Fitting a helical minibinder to a Klebsiella methyltransferase

The target is a class I SAM-dependent methyltransferase from Klebsiella pneumoniae, or possibly one domain of it. Its site mixes greasy and aromatic side chains with positively charged ones, so a binder has to cover the nonpolar surface without stranding charges away from water. All structures and binding changes here come from computation, and none has been measured.

Target sequence: NYNISLMDLNKASLKTASARIGKARIRYEVQHNVFESYPEELHGKFDSISMYYLLHCLPGAMVDKGVVIKNVKAALTKDGILYGATILGDGVMHNSFSSKLMRIYNHKGIFSNMSDSEEGLKNGPFFALIRRHTTNTGAFYSFFEPRLNRIGIMPPILRPFSHFCIR

Starting binder, 83 residues: GRSLDDILEDVIDRLGHQHLAALLEYGQRLQAAPKDSPEFREILRQAREQIRRLREDLRRARVEGGDELIRTVRRYFRRIASR

Co-folded model of the target and the binder:
Amino acid sequence: NYNISLMDLNKASLKTASARIGKARIRYEVQHNVFESYPEELHGKFDSISMYYLLHCLPGAMVDKGVVIKNVKAALTKDGILYGATILGDGVMHNSFSSKLMRIYNHKGIFSNMSDSEEGLKNGPFFALIRRHTTNTGAFYSFFEPRLNRIGIMPPILRPFSHFCIR
Amino acid sequence: GRSLDDILEDVIDRLGHQHLAALLEYGQRLQAAPKDSPEFREILRQAREQIRRLREDLRRARVEGGDELIRTVRRYFRRIASR
Repeated sequence: NYNISLMDLNKASLKTASARIGKARIRYEVQHNVFESYPEELHGKFDSISMYYLLHCLPGAMVDKGVVIKNVKAALTKDGILYGATILGDGVMHNSFSSKLMRIYNHKGIFSNMSDSEEGLKNGPFFALIRRHTTNTGAFYSFFEPRLNRIGIMPPILRPFSHFCIR
Repeated sequence: GRSLDDILEDVIDRLGHQHLAALLEYGQRLQAAPKDSPEFREILRQAREQIRRLREDLRRARVEGGDELIRTVRRYFRRIASR
């Protein structure tokens, strides 16, 4: 008793992901800019939201990305969680190869993560209980509510557990 | 010879960023996965496939320094796998 919703700015990516998951499991398929407020029908609907490898690609400094998290929070149920990962650019060690890619990608505008830091994430809505991985190939900040995944994925009898994958 | 920076810029300009961005992501995911787990092995398999596709595209486009880039990428993943 579990459904999945998808958000992406790219329609082709949504189609591909929807086909991989199986359309019978998809509740919402939303082409949307994460900087914009979500349609009201999505508010308070999701028990978990994932955001993997997105924040480092979003334009602006870490503070400018705060609205993205605010919009996610509006979509979460009362006890819902946000989890995911990002590539940090500040306060972390990158090896030679990843440092070169980070510099080039930021110069070309493919990444905008030079000010993305663990401290910035700890002051944002990601500060809940988080499994963290920091490596010399690029800081990896992972967050996850372990008890929800281990004990409570089973939905209440009256409604299914709802997950929102933001891409 | 060409610097690695010049090779990387050339690849991004001529082939797009998707190859190298995917490889960077796979490296990050490998660091997070328990070493030698089924998840680790699957991510590594996907990374090797991406390297093969990159090598094919480098040859087709006749990118100067493509072999050096492939060696660098393989070394990057070898270091992650040997941790």

The binder's helix 1 lies along the target's K100 to K108, helix 2 runs from the target's Y105 toward Y53 and F140, and helix 4 meets the target's F97. Every replacement is in the binder. Each mutant is made from the baseline, the best design so far, and compared with it.

1. Do E9M and L20F leave the target bound more firmly? No, less firmly, by prediction, so the baseline stays. E9 in helix 1 rests against the target's I104 and forms a salt bridge with K108, while L20 in helix 2 touches the target's L101. Methionine gives up the charge and phenylalanine needs more room. Either could matter, but the mutant has no reliable placement from which to judge.

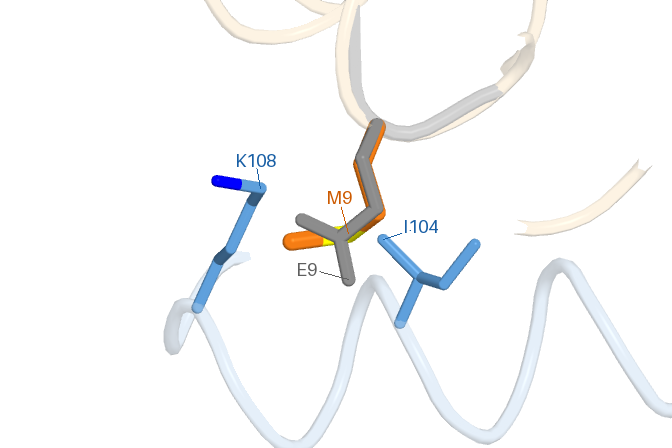
E9M beside the target's I104 and K108, overlaid on the baseline pose, with the old side chain gray, the new one orange and target residues blue. These views use one predicted model apiece and draw its polar contacts as dashes; some don't hold up in repeat predictions, and the text doesn't count them.

2. Could L8V and L20V weaken the interaction? Yes, they are predicted to, and both are dropped. L8 in helix 1 nestles among the target's K100, L101 and I104, and L20 shares L101. Valine is shorter and less comfortable in a helix, so it may leave this patch poorly covered, though the new contacts are uncertain.

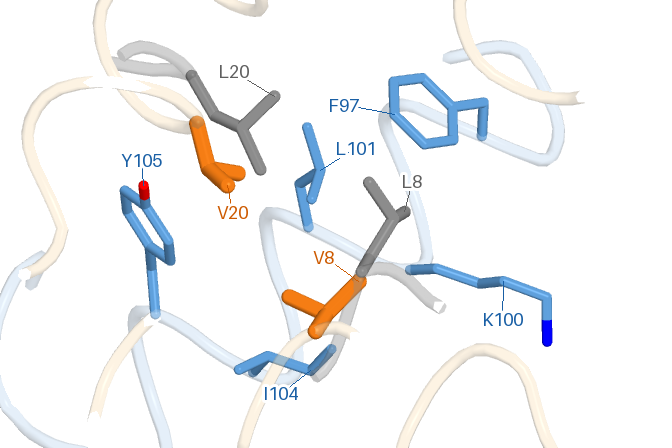
L8V and L20V with the target's F97, K100, L101, I104 and Y105.

3. Is the mutant with L8P, Q31E and S82N predicted to improve on the baseline? No, it is a step backward. The binder takes a different pose, in which P8 loses leucine's contacts and E31 in helix 2 loses glutamine's contact with the target's T135. Position 82 in helix 4 has no lasting contact either way. Proline interrupts helical hydrogen bonding, making it a plausible but unproven culprit.

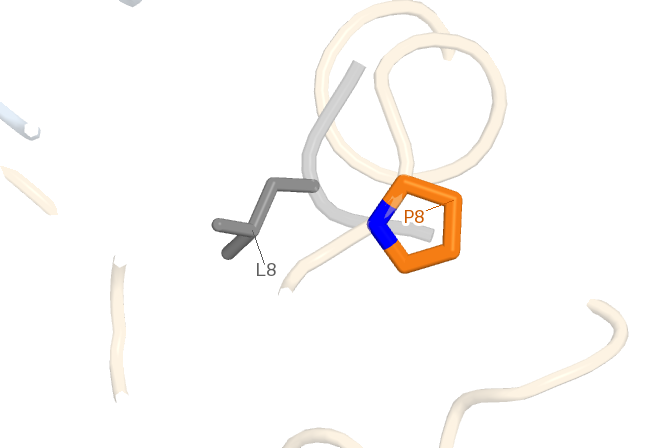
L8P, with the old binder overlaid on the new pose and no target residue near enough to draw.

4. Do R29Q, Q31A and R55E give a firmer hold on the target? Yes, the prediction is firmer, and this becomes the baseline. Q29 in helix 2 touches the target's Y53 as arginine did, A31 lets go of the target's T135, and position 55 in helix 3 stays clear of the interface. These contacts do not explain the gain. A less positive binder may suit the site's lysines and arginine, but no single replacement can take the credit.

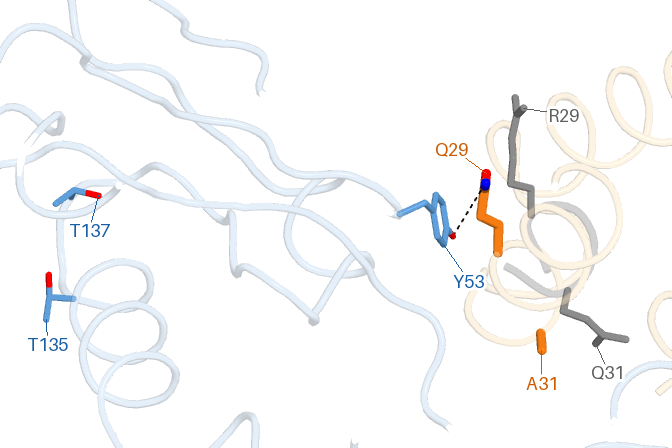
Q31A and R29Q with the target's Y53, T135 and T137.

5. Could E9A, I12L and L69F loosen the complex? Yes, predicted binding is much weaker, and they are discarded. Alanine cannot make E9's salt bridge to the target's K108. Leucine reshapes position 12 in helix 1, where isoleucine fits against the target's Y105 and K108, and phenylalanine enlarges a helix 4 residue that only grazes the target's F97. With no dependable pose, these effects cannot be separated.

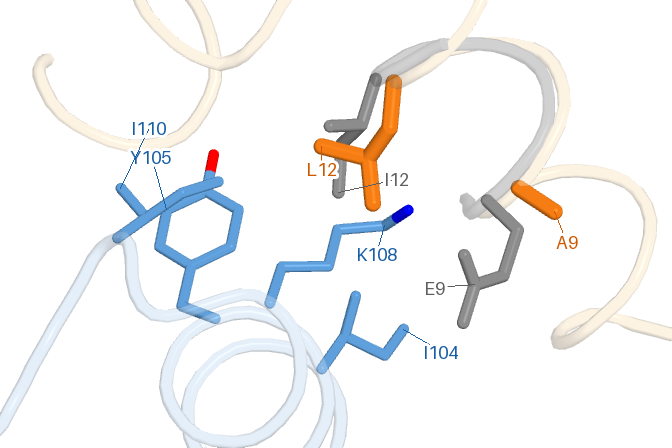
I12L and E9A overlaid on the baseline pose, with the target's I104, Y105, K108 and I110.

6. Should E9R, L20Q and E25M be an improvement? No, they are a large predicted step backward. Arginine would put a positive charge next to the target's K108, and glutamine a polar amide against the target's greasy L101. Methionine replaces the helix 2 glutamate that leans on the target's Y53. The first two look chemically mismatched, though the mutant finds no convincing position to confirm this.

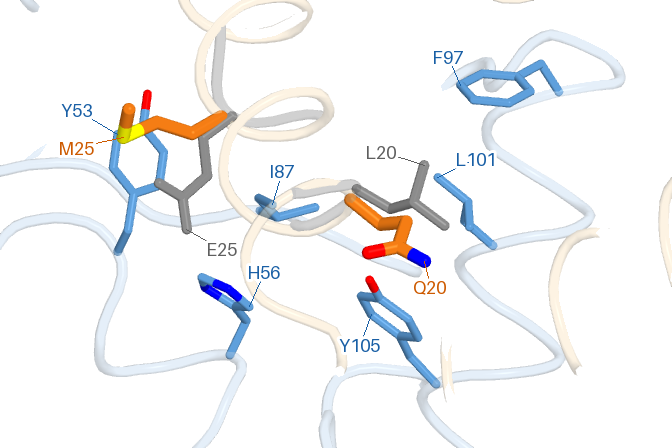
E25M and L20Q overlaid on the baseline pose, with the target's Y53, H56, I87, F97, L101 and Y105.

7. Is the target held more tightly with E25D and E39V? No, far less tightly in the prediction, and no trustworthy pose emerges. Aspartate keeps the charge of E25 but may be too short to lie against the target's Y53. E39 in helix 3 makes no persistent target contact, so any effect of valine is probably through the binder's own fold.

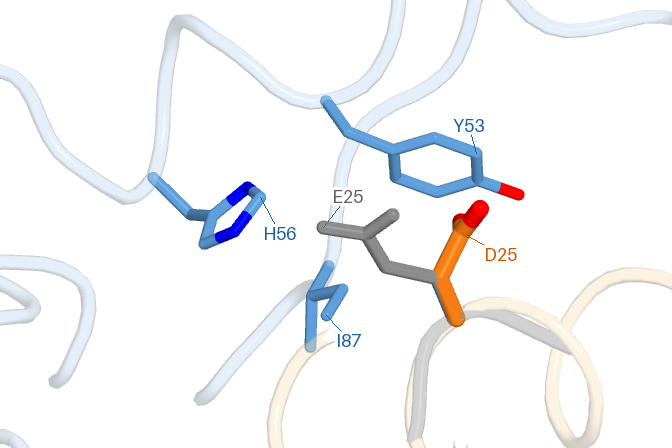
E25D overlaid on the baseline pose, with the target's Y53, H56 and I87.

8. Might I12V and L20I weaken binding? Yes, greatly, according to the model, which cannot place the mutant with any certainty. Valine trims a carbon from the side chain facing the target's Y105 and K108, and isoleucine moves the branch of the one facing L101. Both remain hydrophobic, which suggests that shape matters at one or both positions.

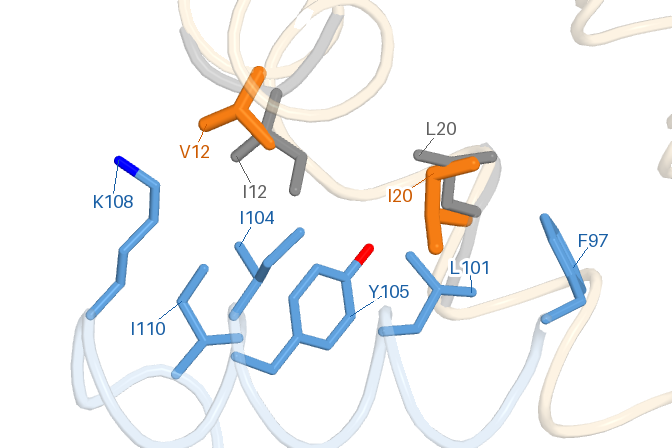
I12V and L20I overlaid on the baseline pose, with target residues including L101, Y105 and K108.

9. Are D5S and P34I predicted to be an advance? No, they are a large setback, leaving the binding arrangement unresolved. D5 in helix 1 forms salt bridges with the target's K100 and R103, which neutral serine cannot reproduce. P34 sits in a loop off the interface, where proline may help set the turn. Lost charge pairing and a looser fold are both possible causes.

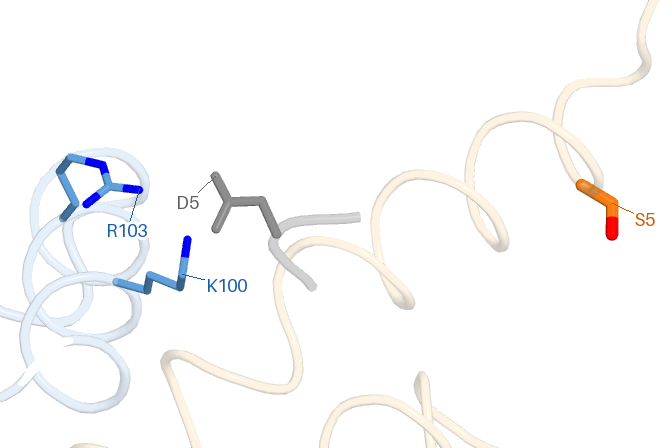
D5S overlaid on the baseline pose, with the target's K100 and R103.

10. Do L20T and E39W tighten the grip? No, the predicted grip is weaker, so the baseline stands. T20 still touches the target's L101 and adds a hydrogen bond to Y105, while the binder's L8 gains contact with the target's F97. W39, like glutamate, stays off the target. The new bond may not repay the loss of leucine's nonpolar bulk, although tryptophan could also affect the fold.

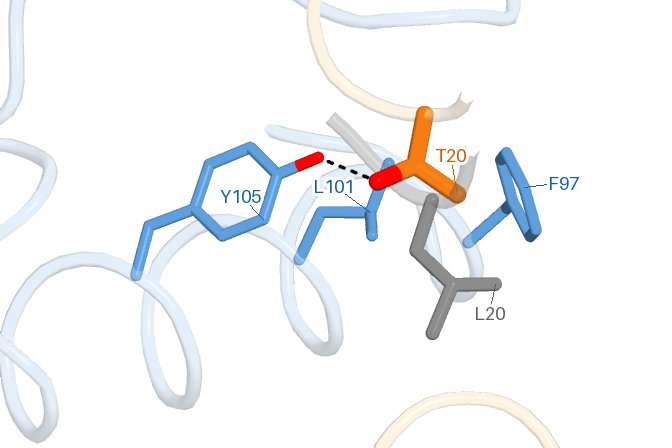
L20T with the target's F97, L101 and Y105.

11. Could A21I and Q28D, both in helix 2, weaken the interaction? Yes, they likely do, and neither is kept. The modelled pose shifts. I21 touches the target's Y105 and F111 but loses alanine's backbone hydrogen bond to Y105. D28 hydrogen-bonds to the target's Y53 and touches F140, giving up glutamine's contact with I87 and its bond to the T86 backbone. The binder's D5 also settles against the target's K100. The new contacts seem a poor trade for the original seating.

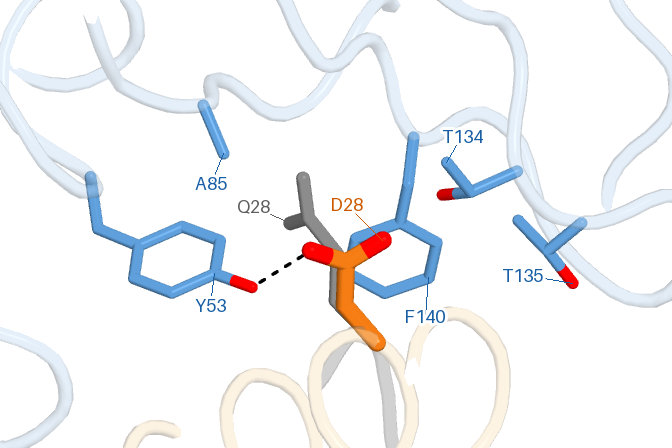
Q28D, with the old binder overlaid on the new pose, among the target's Y53, A85, T134, T135 and F140.

12. Is the L8M and R79E mutant predicted to be an improvement? Yes, and it becomes the baseline. In this comparison L8 touches the target's L101 and I104, whereas M8 reaches F97, K100 and I104. A long, flexible side chain may span this patch in a way that valine and proline cannot. E79 in helix 4 has no regular target contact here, nor did arginine, but the charge reversal could contribute.

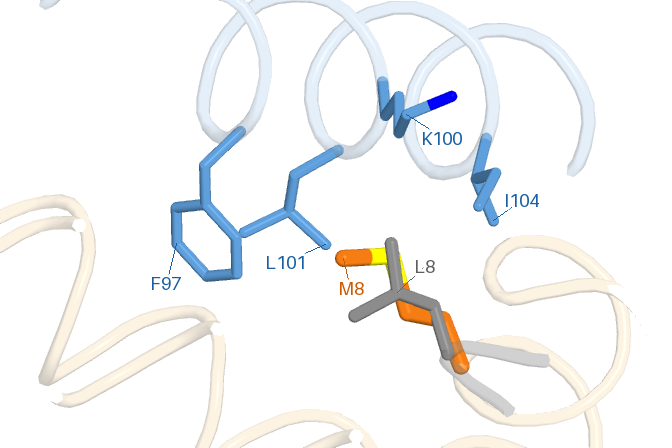
L8M with the target's F97, K100, L101 and I104.

13. Do D5E and T72S leave the target more firmly bound? Yes, by prediction, and both carry forward. E5 keeps aspartate's salt bridge to the target's R103, exchanges the one to K100 for close packing, and also reaches I104. In helix 4, S72 sits against the target's F97, which threonine only brushed. The binder's Q28 gains a hydrogen bond to the target's A139 backbone. A longer acid and a smaller neighbor for F97 may both help the helices settle.

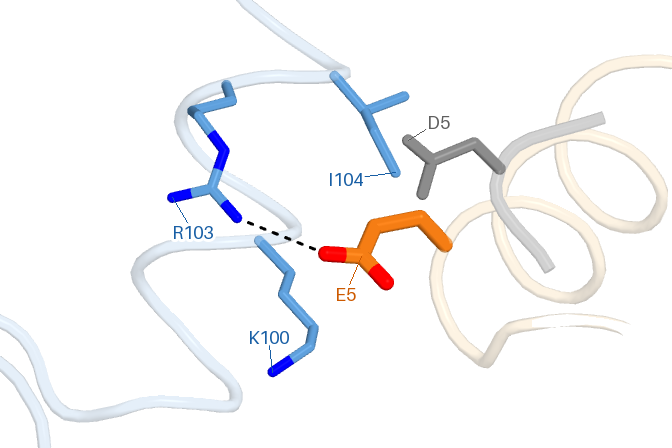
D5E with the target's K100, R103 and I104.

14. Could R48E and V63I weaken binding? That is unlikely, as predicted binding stays similar, and the baseline is retained. Position 48 in helix 3 and position 63 in a loop remain out of contact with the target. Making the binder more negative does not appear to be enough in itself.

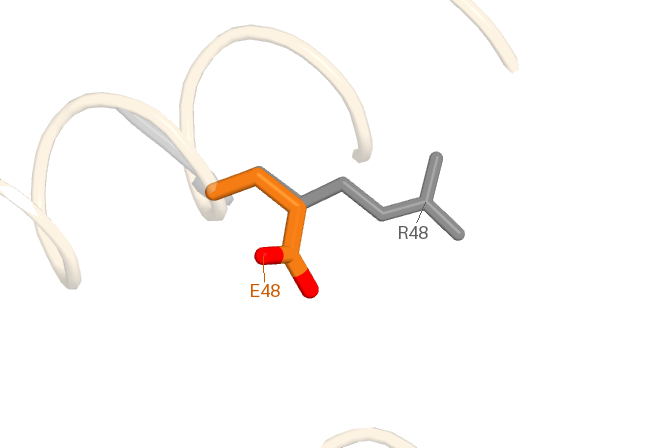
R48E, with the old binder overlaid on the new pose and no target residue within drawing range.

15. Should Q28R, S72M and E79H improve on the baseline? No, the model makes them a large step backward and offers no credible pose. Q28 fits among the target's I87, A139 and F140 and bonds to the A139 backbone, a niche that may suit a neutral amide better than either arginine or aspartate. Methionine could crowd the target's F97, and histidine removes an acid that now skims the target's N95.

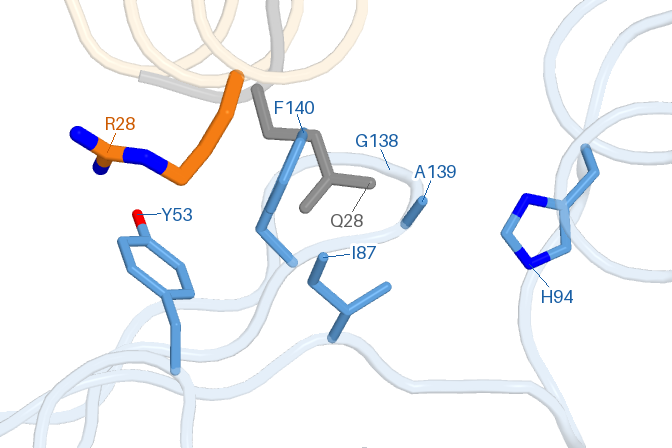
Q28R with target residues including Y53, I87, A139 and F140.

16. Do L4I and H17Y secure the target more firmly? No, about as firmly in the prediction, so they are not adopted. I4 in helix 1 keeps leucine's contact with the target's K100. Y17 in helix 2 preserves histidine's backbone hydrogen bond to the target's Y105 and its contacts with Y105 and I110, as might be expected when one ring replaces another. Elsewhere, the binder's E9 trades its K108 salt bridge for contact with I104, its S72 leaves F97, and its Y26 meets the target's R159.

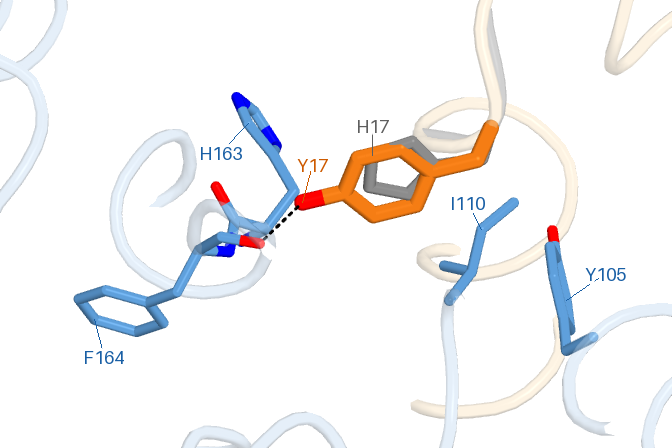
H17Y, with the old binder overlaid on the new pose, beside the target's Y105, I110, H163 and F164.

17. Might A32G and V73H weaken the interaction? Yes, the predicted loss is large. Glycine removes the helix 2 methyl group that touches the target's F140 and may loosen the helix. H73 in helix 4 still meets the target's F97, but is bigger and more polar than valine. Helix 1 is disturbed too: L4 and M8 leave the target's K100, L4 moves to F97, and E9 swaps its K108 salt bridge for contact with I104.

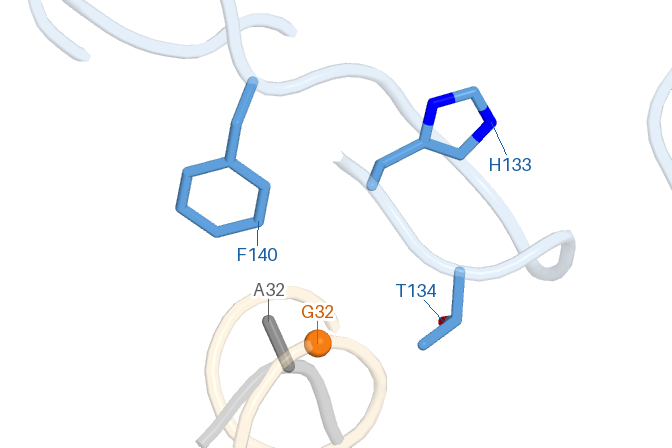
A32G with the target's H133, T134 and F140.

The best design overall is mutant 13, which carries D5E, L8M, R29Q, Q31A, R55E, T72S and R79E. It is predicted to bind far better than the starting binder, and its interface is modelled with confidence.

Final binder: GRSLEDIMEDVIDRLGHQHLAALLEYGQQLAAAPKDSPEFREILRQAREQIRRLEEDLRRARVEGGDELIRSVRRYFREIASR

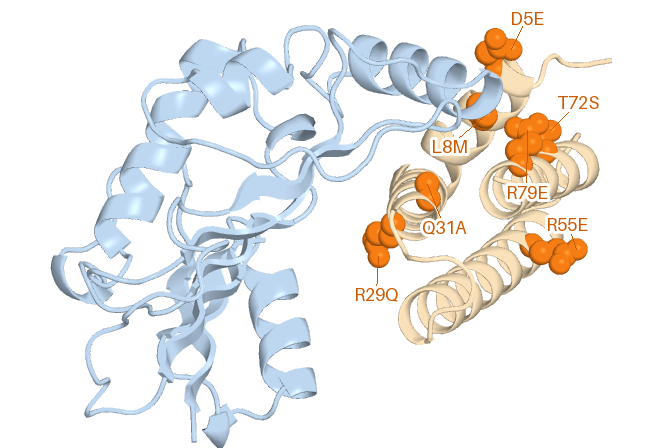
The whole final complex, with the target pale blue, the binder pale orange and side chains that differ from the start as orange spheres.

The predictions favor a binder with a closely fitted nonpolar center. In the best design, M8, I12, L20 and L24 cover the target's F97, L101, I104, Y105 and F111, with S72, V73 and Y76 also surrounding F97. Beside them, acids answer the target's positive charges, E5 at R103 and E9 and D13 at K108, although the E9 salt bridge can be lost without a net cost. Along helix 2, the predictions favor a ring at 17 and alanine at 21 against the target's Y105, glutamate at 25 by Y53, glutamine at 28 for the A139 backbone, and alanine at 32 against F140.

They argue against reshaping I12 or L20, removing the acids at 5 and 9, placing a charge at 28, enlarging 21, 72 or 73, and putting proline or glycine in the contact helices. Since every mutant combines replacements, these preferences are inferences from groups of changes.